Nanobody replacements against a helix-turn-helix regulator

The surface covered by this nanobody was a patch of helices and connecting loops, with charged, polar and hydrophobic side chains close together. It belonged to a helix-turn-helix transcriptional regulator from an uncultured Oscillibacter species. All structures and binding changes here were computed by a predictive model, and none was measured.

Target sequence: MDVKLGIPDILGETIQTCRLNRAVKAEEMLQLLNCSAHHYSAIENGHSHPSYNALIAILRYLCIDPNVFVYPEKEHLDLKRLQMIHAVETCDEEQLNFLIAVWNGLPKK

Starting nanobody: QVQLVESGGGLAKPGGSLRLSCVATGTISSISDMGWYRQAPGKDRELVAEIISSGRTKYADSVKGRFTISRDDAKNAVYLQMSDLKSEDTAVYYCNIFDLGDDDENLVAYDYWGQGTRVTVSS

Predicted starting complex, target first:
């Protein structure tokens, strides 16, 4: 499938930045992926994308949040939104039902 | 600076065998791909066989079962054992080493090629 998304392809540089920040050597990634040096170099330099399984392995190994490249337009510093997300994730069922009722009662745009 | 010295090419009869050798002089890291490519007259250069640092191999479909690649990391050498040679195997064979350096700031790739060794298979 040849889908064009109109967003920057930052996967390779994100992988490199995260790997270097965690002091992980390239050799370690080659062992993880059982891949050629050429293939890995192409991934990190943005010339190629990893397969699905390779991508999942990289994200998990380097602890990369995929939202960085799936939703680059999202603001991640809005404190009010972060606080509300946290509240929804941690509240009990009664509180959640109350919040849902409030939301459903708001005027629609 | 790395230089590749190829040997083992020449003339063979159909069904015959040749063994190509390539020895690198200079420093090569432990994260390198080694391989053999070939270029027949009027055709693009194509991969024949590759062996990566883990020992895993890849072969062109046209040579599977007939050619065997191996490496000796202590000697920085890569070998191609060619058996059951056919006229379509006639080409200049090139040794290739892709060496990936991991310095303090980023990956640095070095792509080394031999001068080529001619293999001629004549009926």
């Amino acid at each position: 499938m040849d889908v064009k998304l109109g967003i920057p392809d930052i996967l390779g540089e994100t992988i490199q930045t995260c790997r270097l920040n965690r002091a992980v050597k390239a050799e370690e990634m080659l062992q993880l992926l059982n891949c050629s040096a050429h293939h890995y170099s192409a991934i990190e330099n943005g010339h190629s994308h990893p397969s699905y399984n390779a991508l999942i392995a990289i994200l998990r190994y380097l602890c990369i949040d995929p939202n960085v490249f799936v939703y680059p337009e999202k603001e991640h510093l809005d404190l009010k939104r972060l606080q509300m997300i946290h509240a929804v994730e941690t509240c009990d069922e009664e509180q959640l039902n109350f919040l849902i009722a409030v939301w459903n009662g708001l005027p629609k745009k | 600076q790395v230089q590749l010295v190829e040997s083992g090419g020449g003339l063979a009869k159909p069904g015959g065998s040749l063994r190509l050798s390539c020895v690198a002089t200079g420093t090569i890291s432990s994260i390198s791909d080694m391989g053999w490519y070939r270029q027949a007259p009027g055709k693009d250069r194509e991969l024949v066989a590759e062996i990566i640092s883990s020992g895993r191999t890849k072969y062109a479909d046209s040579v599977k079962g007939r050619f065997t690649i191996s490496r000796d990391d202590a000697k920085n050498a890569v070998y191609l054992q060619m058996s059951d040679l056919k006229s379509e195997d006639t080409a200049v064979y090139y040794c290739n080493i892709f060496d990936l350096g991991d310095d303090d700031e980023n990956l640095v790739a070095y792509d080394y090629w031999g001068q080529g060794t001619r293999v001629t298979v004549s009926s």

Numbering runs sequentially along each chain, without an antibody scheme. Initially, the binder's CDR1 lay against target E27, L30 and S36 to H38, and CDR2 met the target's N34 to S36 loop. CDR3 stretched from target R19, K25 and A26 to the helix spanning A37 to E44. Each trial was compared with the baseline, the best design up to that point.

Trial 1 made D33→A + L100→P + L107→Q, and predicted binding fell sharply. Binder D33 in CDR1 had hydrogen-bonded to the backbone of target A37 and H38, which alanine's side chain cannot do. In CDR3, L100 had rested against target A37 and S41, and L107 against Y40 and E44. The variant could not be placed reliably, and no single replacement could be blamed.

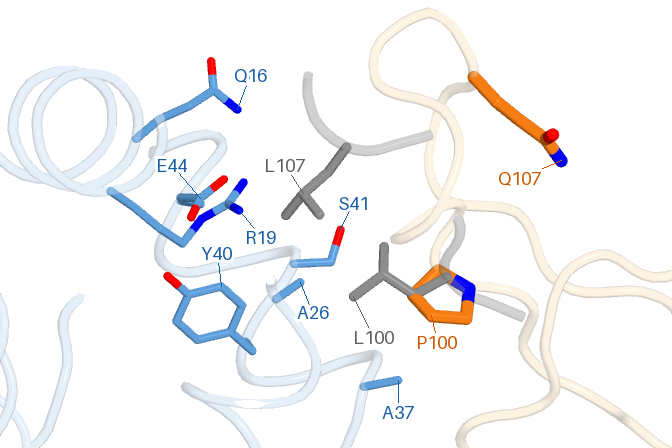
Binder L107→Q and L100→P near target A37, Y40, S41 and E44, with old side chains gray, new ones orange and target residues blue. Dashes in these pictures mark polar contacts in a single prediction; the discussion ignores those that don't recur across predictions.

In trial 2, I52→Y was predicted to bind much worse than the baseline. This CDR2 isoleucine had nestled against target C35 and S36, and with tyrosine no dependable complex emerged. The ring may have been too bulky so close to the target loop.

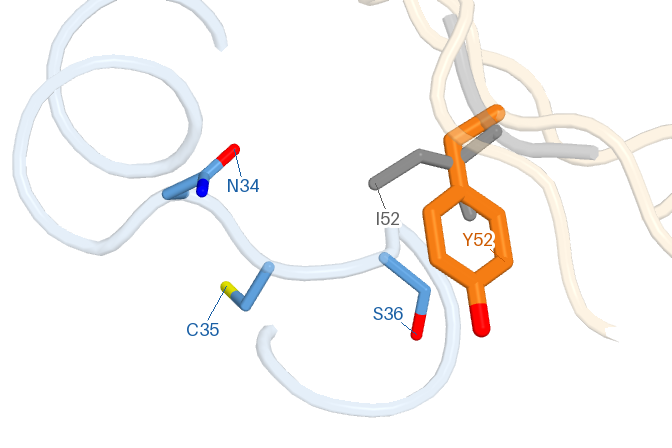
Binder I52→Y beside target N34, C35 and S36.

In trial 3, D33→E + R56→G + D104→N appeared to compromise predicted binding severely, leaving the docking uncertain. Glutamate kept the charge at binder position 33 but lengthened its reach. Glycine removed the CDR2 arginine that had hydrogen-bonded to the backbone of target N34, while binder D104 had only grazed target L20.

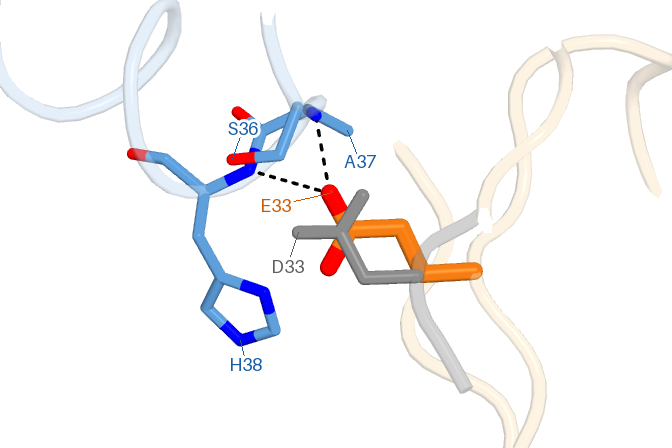
Binder D33→E beside target S36, A37 and H38.

Trial 4 introduced D33→T alone, and modelled binding deteriorated greatly, with no trustworthy placement. Target A37 and H38 sit at the start of a helix, where backbone NH groups lack their usual partners. A carboxylate suits such a site, and the shorter, neutral threonine presumably could not stand in for it.

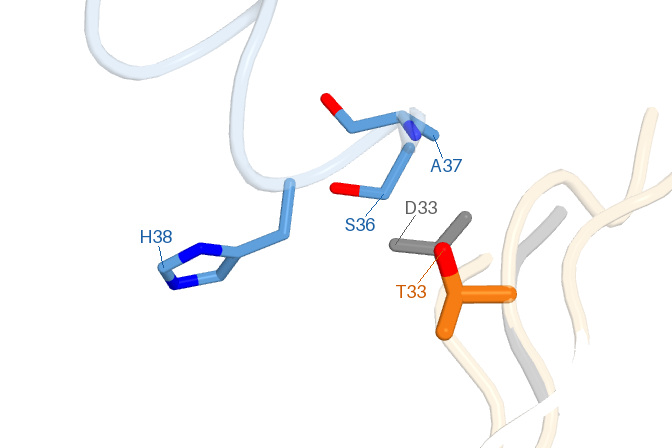
Binder D33→T at target S36, A37 and H38, superimposed on the baseline complex.

Trial 5, F98→Q, gave what was expected to be a far poorer binder. The CDR3 phenylalanine had covered target A37, H38 and S41, and the variant found no convincing position. A flexible, polar glutamine probably could not replace that broad nonpolar face.

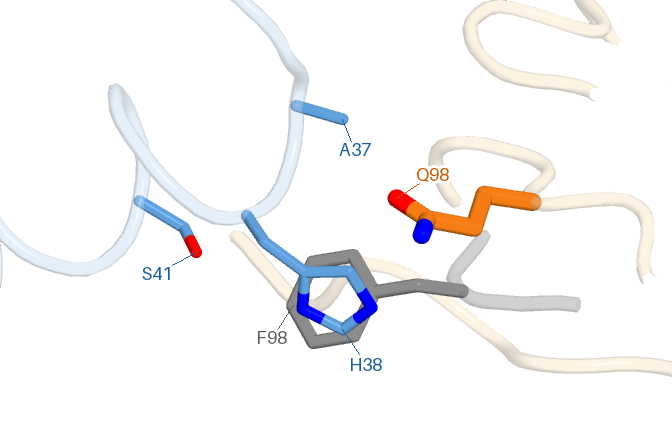
Binder F98→Q beside target A37, H38 and S41.

With I31→G in trial 6, the computed verdict was improvement. The CDR1 isoleucine had pressed against target E27 and L30, whereas glycine merely brushed them and A37. In CDR3, binder L100 traded target S41 for A26, and L107 gained a backbone hydrogen bond to target Q16. Binder D102 gave up target K25 and its hydrogen bond to the A26 backbone, and settled against L20. Removing bulk may have let the nanobody seat itself differently. This variant became the baseline.

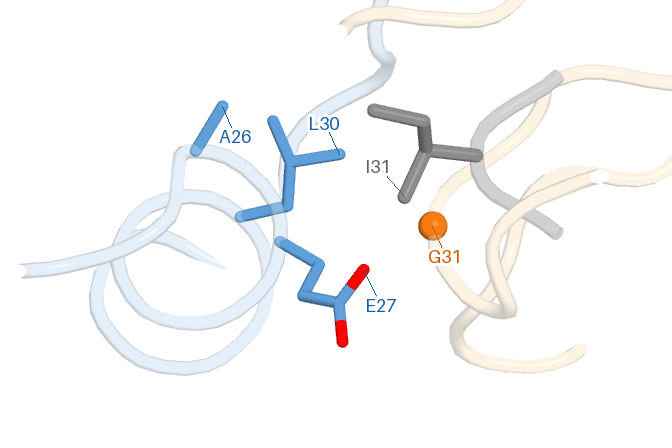
Binder I31→G near target A26, E27 and L30.

Trial 7 made S29→D + D33→S + L107→D, and predicted binding dropped steeply, with no credible complex. Binder S29 in CDR1 had lain against target E27, and L107 against S41 and E44, so both new aspartates risked repulsion from glutamates. Serine also displaced binder D33, which in the baseline hydrogen-bonded to target H38 itself as well as to the backbone.

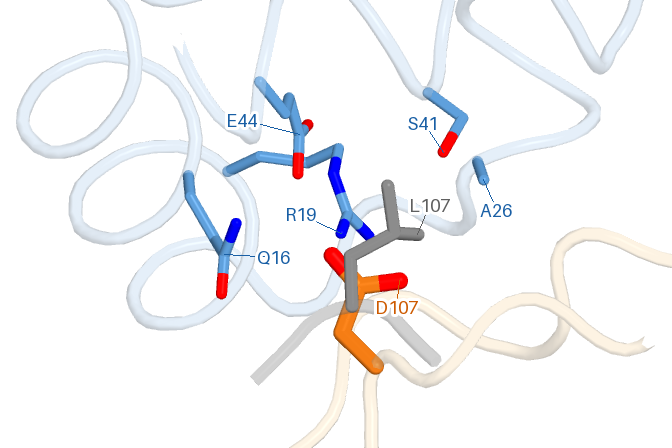
Binder L107→D superimposed on the baseline complex, near target Q16, S41 and E44.

In trial 8, D102→A was predicted to bind much more weakly than the baseline. The aspartate had formed a salt bridge with target R19 and leaned on L20, whereas alanine only skimmed K25. Binder L100 picked up target L30, but L107 lost its hydrogen bond to Q16. The charge pair apparently helped hold this stretch of CDR3 in place.

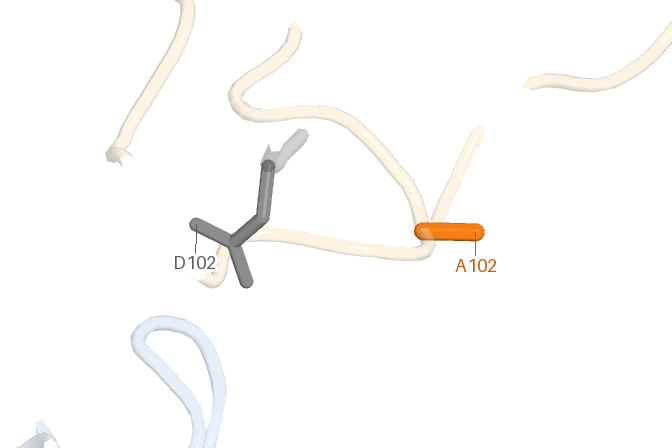
Binder D102→A, with the baseline nanobody superimposed on the variant and no target residue near enough to draw.

In trial 9, G31→L + S53→D + R56→Y appeared to damage predicted binding badly, and the binder's position became uncertain. Leucine restored bulk near target E27 and L30, aspartate put a charge near the hydrophobic L30, and tyrosine replaced the arginine bonded to the N34 backbone. Their separate costs could not be resolved.

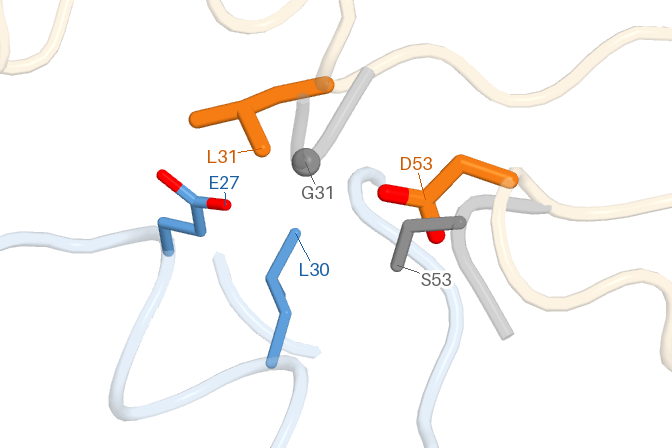
Binder G31→L and S53→D near target E27 and L30.

Trial 10 combined S29→A + I52→Y + N106→I, and modelled binding worsened greatly, without a reliable docking. Binder S29 had touched target E27, and N106 in CDR3 had only fleeting contact with Q16 and L20. The tyrosine facing target C35 and S36 was the obvious suspect, given trial 2.

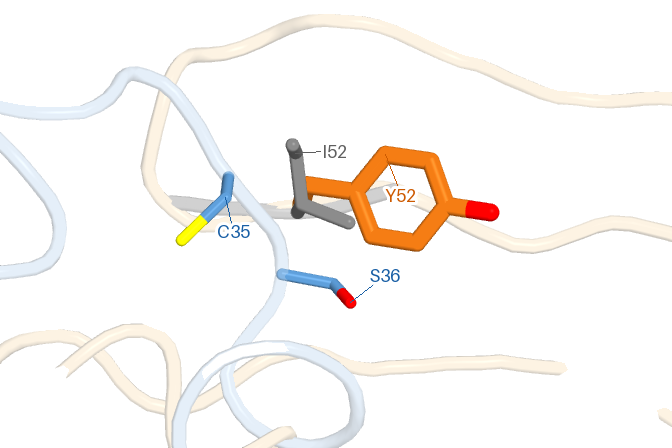
Binder I52→Y at target C35 and S36, superimposed on the baseline complex.

Trial 11, D102→N + L107→F + A109→G, produced what was modelled as a much weaker binder. Asparagine, shaped like aspartate but uncharged, lost the bridge to target R19 and just brushed K25. Phenylalanine kept only a faint contact with target Q16, and glycine lost alanine's light touch on S41. Binder I52 also left target C35, while L100 gained L30. The resemblance to trial 8 suggested that the missing charge contributed.

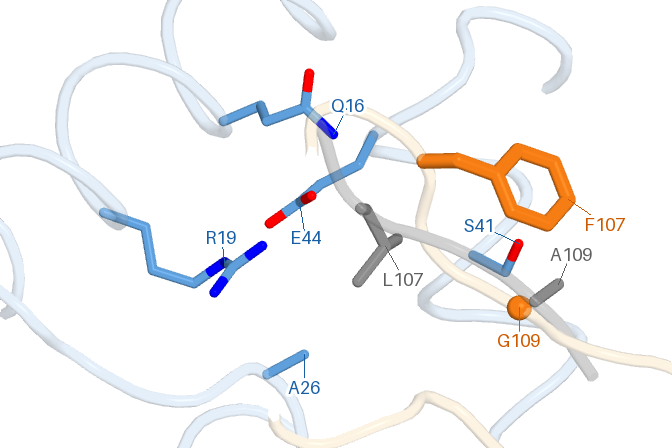
Binder L107→F and A109→G near target Q16, S41 and E44.

With D102→R in trial 12, the computed verdict was severe impairment. Arginine made no lasting target contact, and binder L107 again lost its hydrogen bond to target Q16. The salt bridge was gone, and a positive side chain would probably be repelled by target R19.

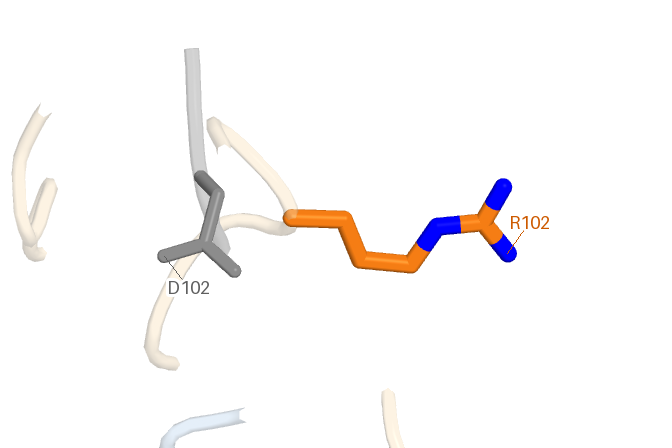
Binder D102→R, with the baseline nanobody superimposed on the variant and no target residue within drawing range.

Trial 13 made S29→T + D33→E + S53→N, and predicted binding fell a long way, with no secure placement. Binder S29 had met target E27, and S53 in CDR2 had grazed L30. As in trial 3, glutamate may have been too long for the site at target A37 and H38, though it was never tested alone.

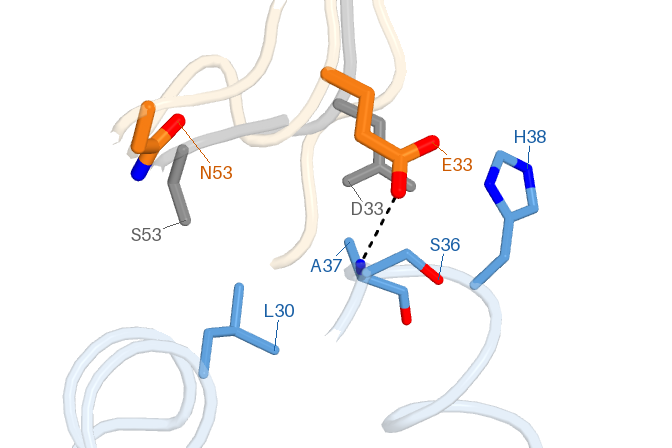
Binder D33→E and S53→N near target L30, S36, A37 and H38.

In trial 14, S54→N + R56→Q + N106→R was predicted to bind better than the baseline. In CDR2, asparagine kept a hydrogen bond to target N34, as serine had, and also fitted against that residue. Glutamine gave up arginine's bond to the N34 backbone, binder I52 slipped off target C35, and R106 remained marginal at Q16 and L20. The closer fit of binder N54 was a plausible explanation, but no variant isolated it. All three replacements entered the baseline.

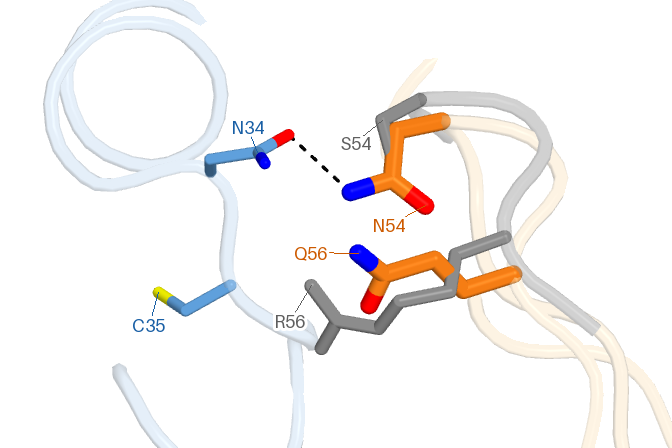
Binder S54→N and R56→Q beside target N34 and C35.

In trial 15, S29→T + L100→Q + D102→E appeared to weaken predicted binding drastically, and no firm pose resulted. Binder S29 was by now scarcely in contact with target E27. Glutamine made position 100 polar where leucine had covered target A26 and A37, and glutamate may have disturbed the geometry of the bridge to R19.

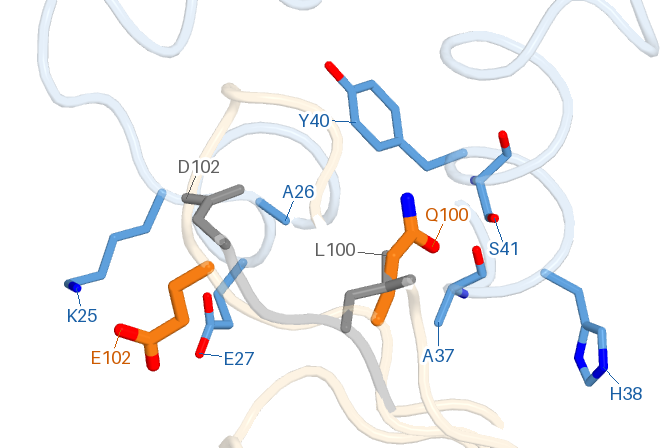
Binder L100→Q and D102→E superimposed on the baseline complex, near target K25, A26 and A37.

Trial 16 introduced I52→V + F98→S + A109→S, and modelled binding declined heavily, leaving the complex ill defined. Valine trimmed the side chain touching target S36, and binder A109 had been peripheral to S41. Losing the ring over target A37, H38 and S41 could have been enough, judging from trial 5.

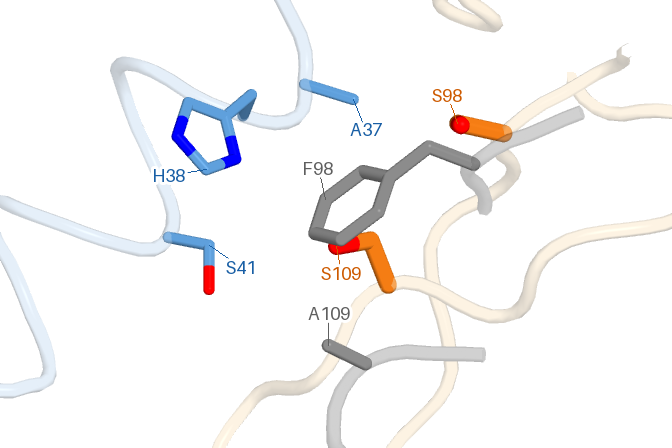
Binder F98→S and A109→S near target A37, H38 and S41.

Trial 17, F98→T + D102→E + L107→Y, was far inferior to the baseline in predicted binding, and it could not be docked with confidence. It removed the same ring, lengthened the acid paired with target R19, and enlarged the side chain against S41 and E44. Any of these might have contributed.

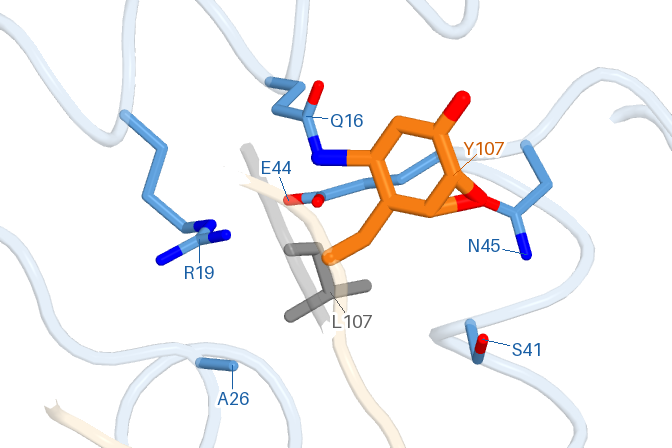
Binder L107→Y near target Q16, S41, E44 and N45.

The best design came from trial 14 and carried I31→G + S54→N + R56→Q + N106→R. Its predicted binding was far better than that of the starting nanobody, although confidence in the modelled interface was only moderate.

Final nanobody: QVQLVESGGGLAKPGGSLRLSCVATGTISSGSDMGWYRQAPGKDRELVAEIISNGQTKYADSVKGRFTISRDDAKNAVYLQMSDLKSEDTAVYYCNIFDLGDDDERLVAYDYWGQGTRVTVSS

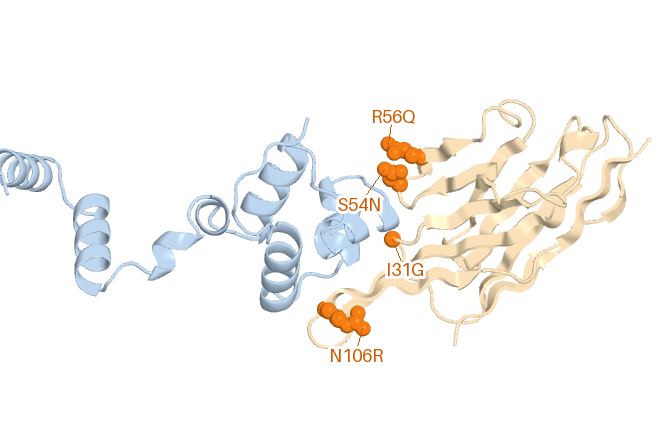
The final complex, with the target pale blue, the binder pale orange and side chains that differ from the start as orange spheres.

For this target, the predictions favored two binder aspartates, D33 at the helix start formed by target A37 and H38, and D102 paired with target R19. They also favored the ring of binder F98 over target A37, H38 and S41, a compact I52 beside S36, and glycine over isoleucine at position 31. Binder N54 against target N34, L100 against A26 and A37, and L107 against S41 and E44 completed the interface, though none was tested alone. The predictions argued against losing either aspartate's charge, putting tyrosine at position 52, or making position 98 polar. With weaker evidence, they also discouraged lengthening either aspartate to glutamate.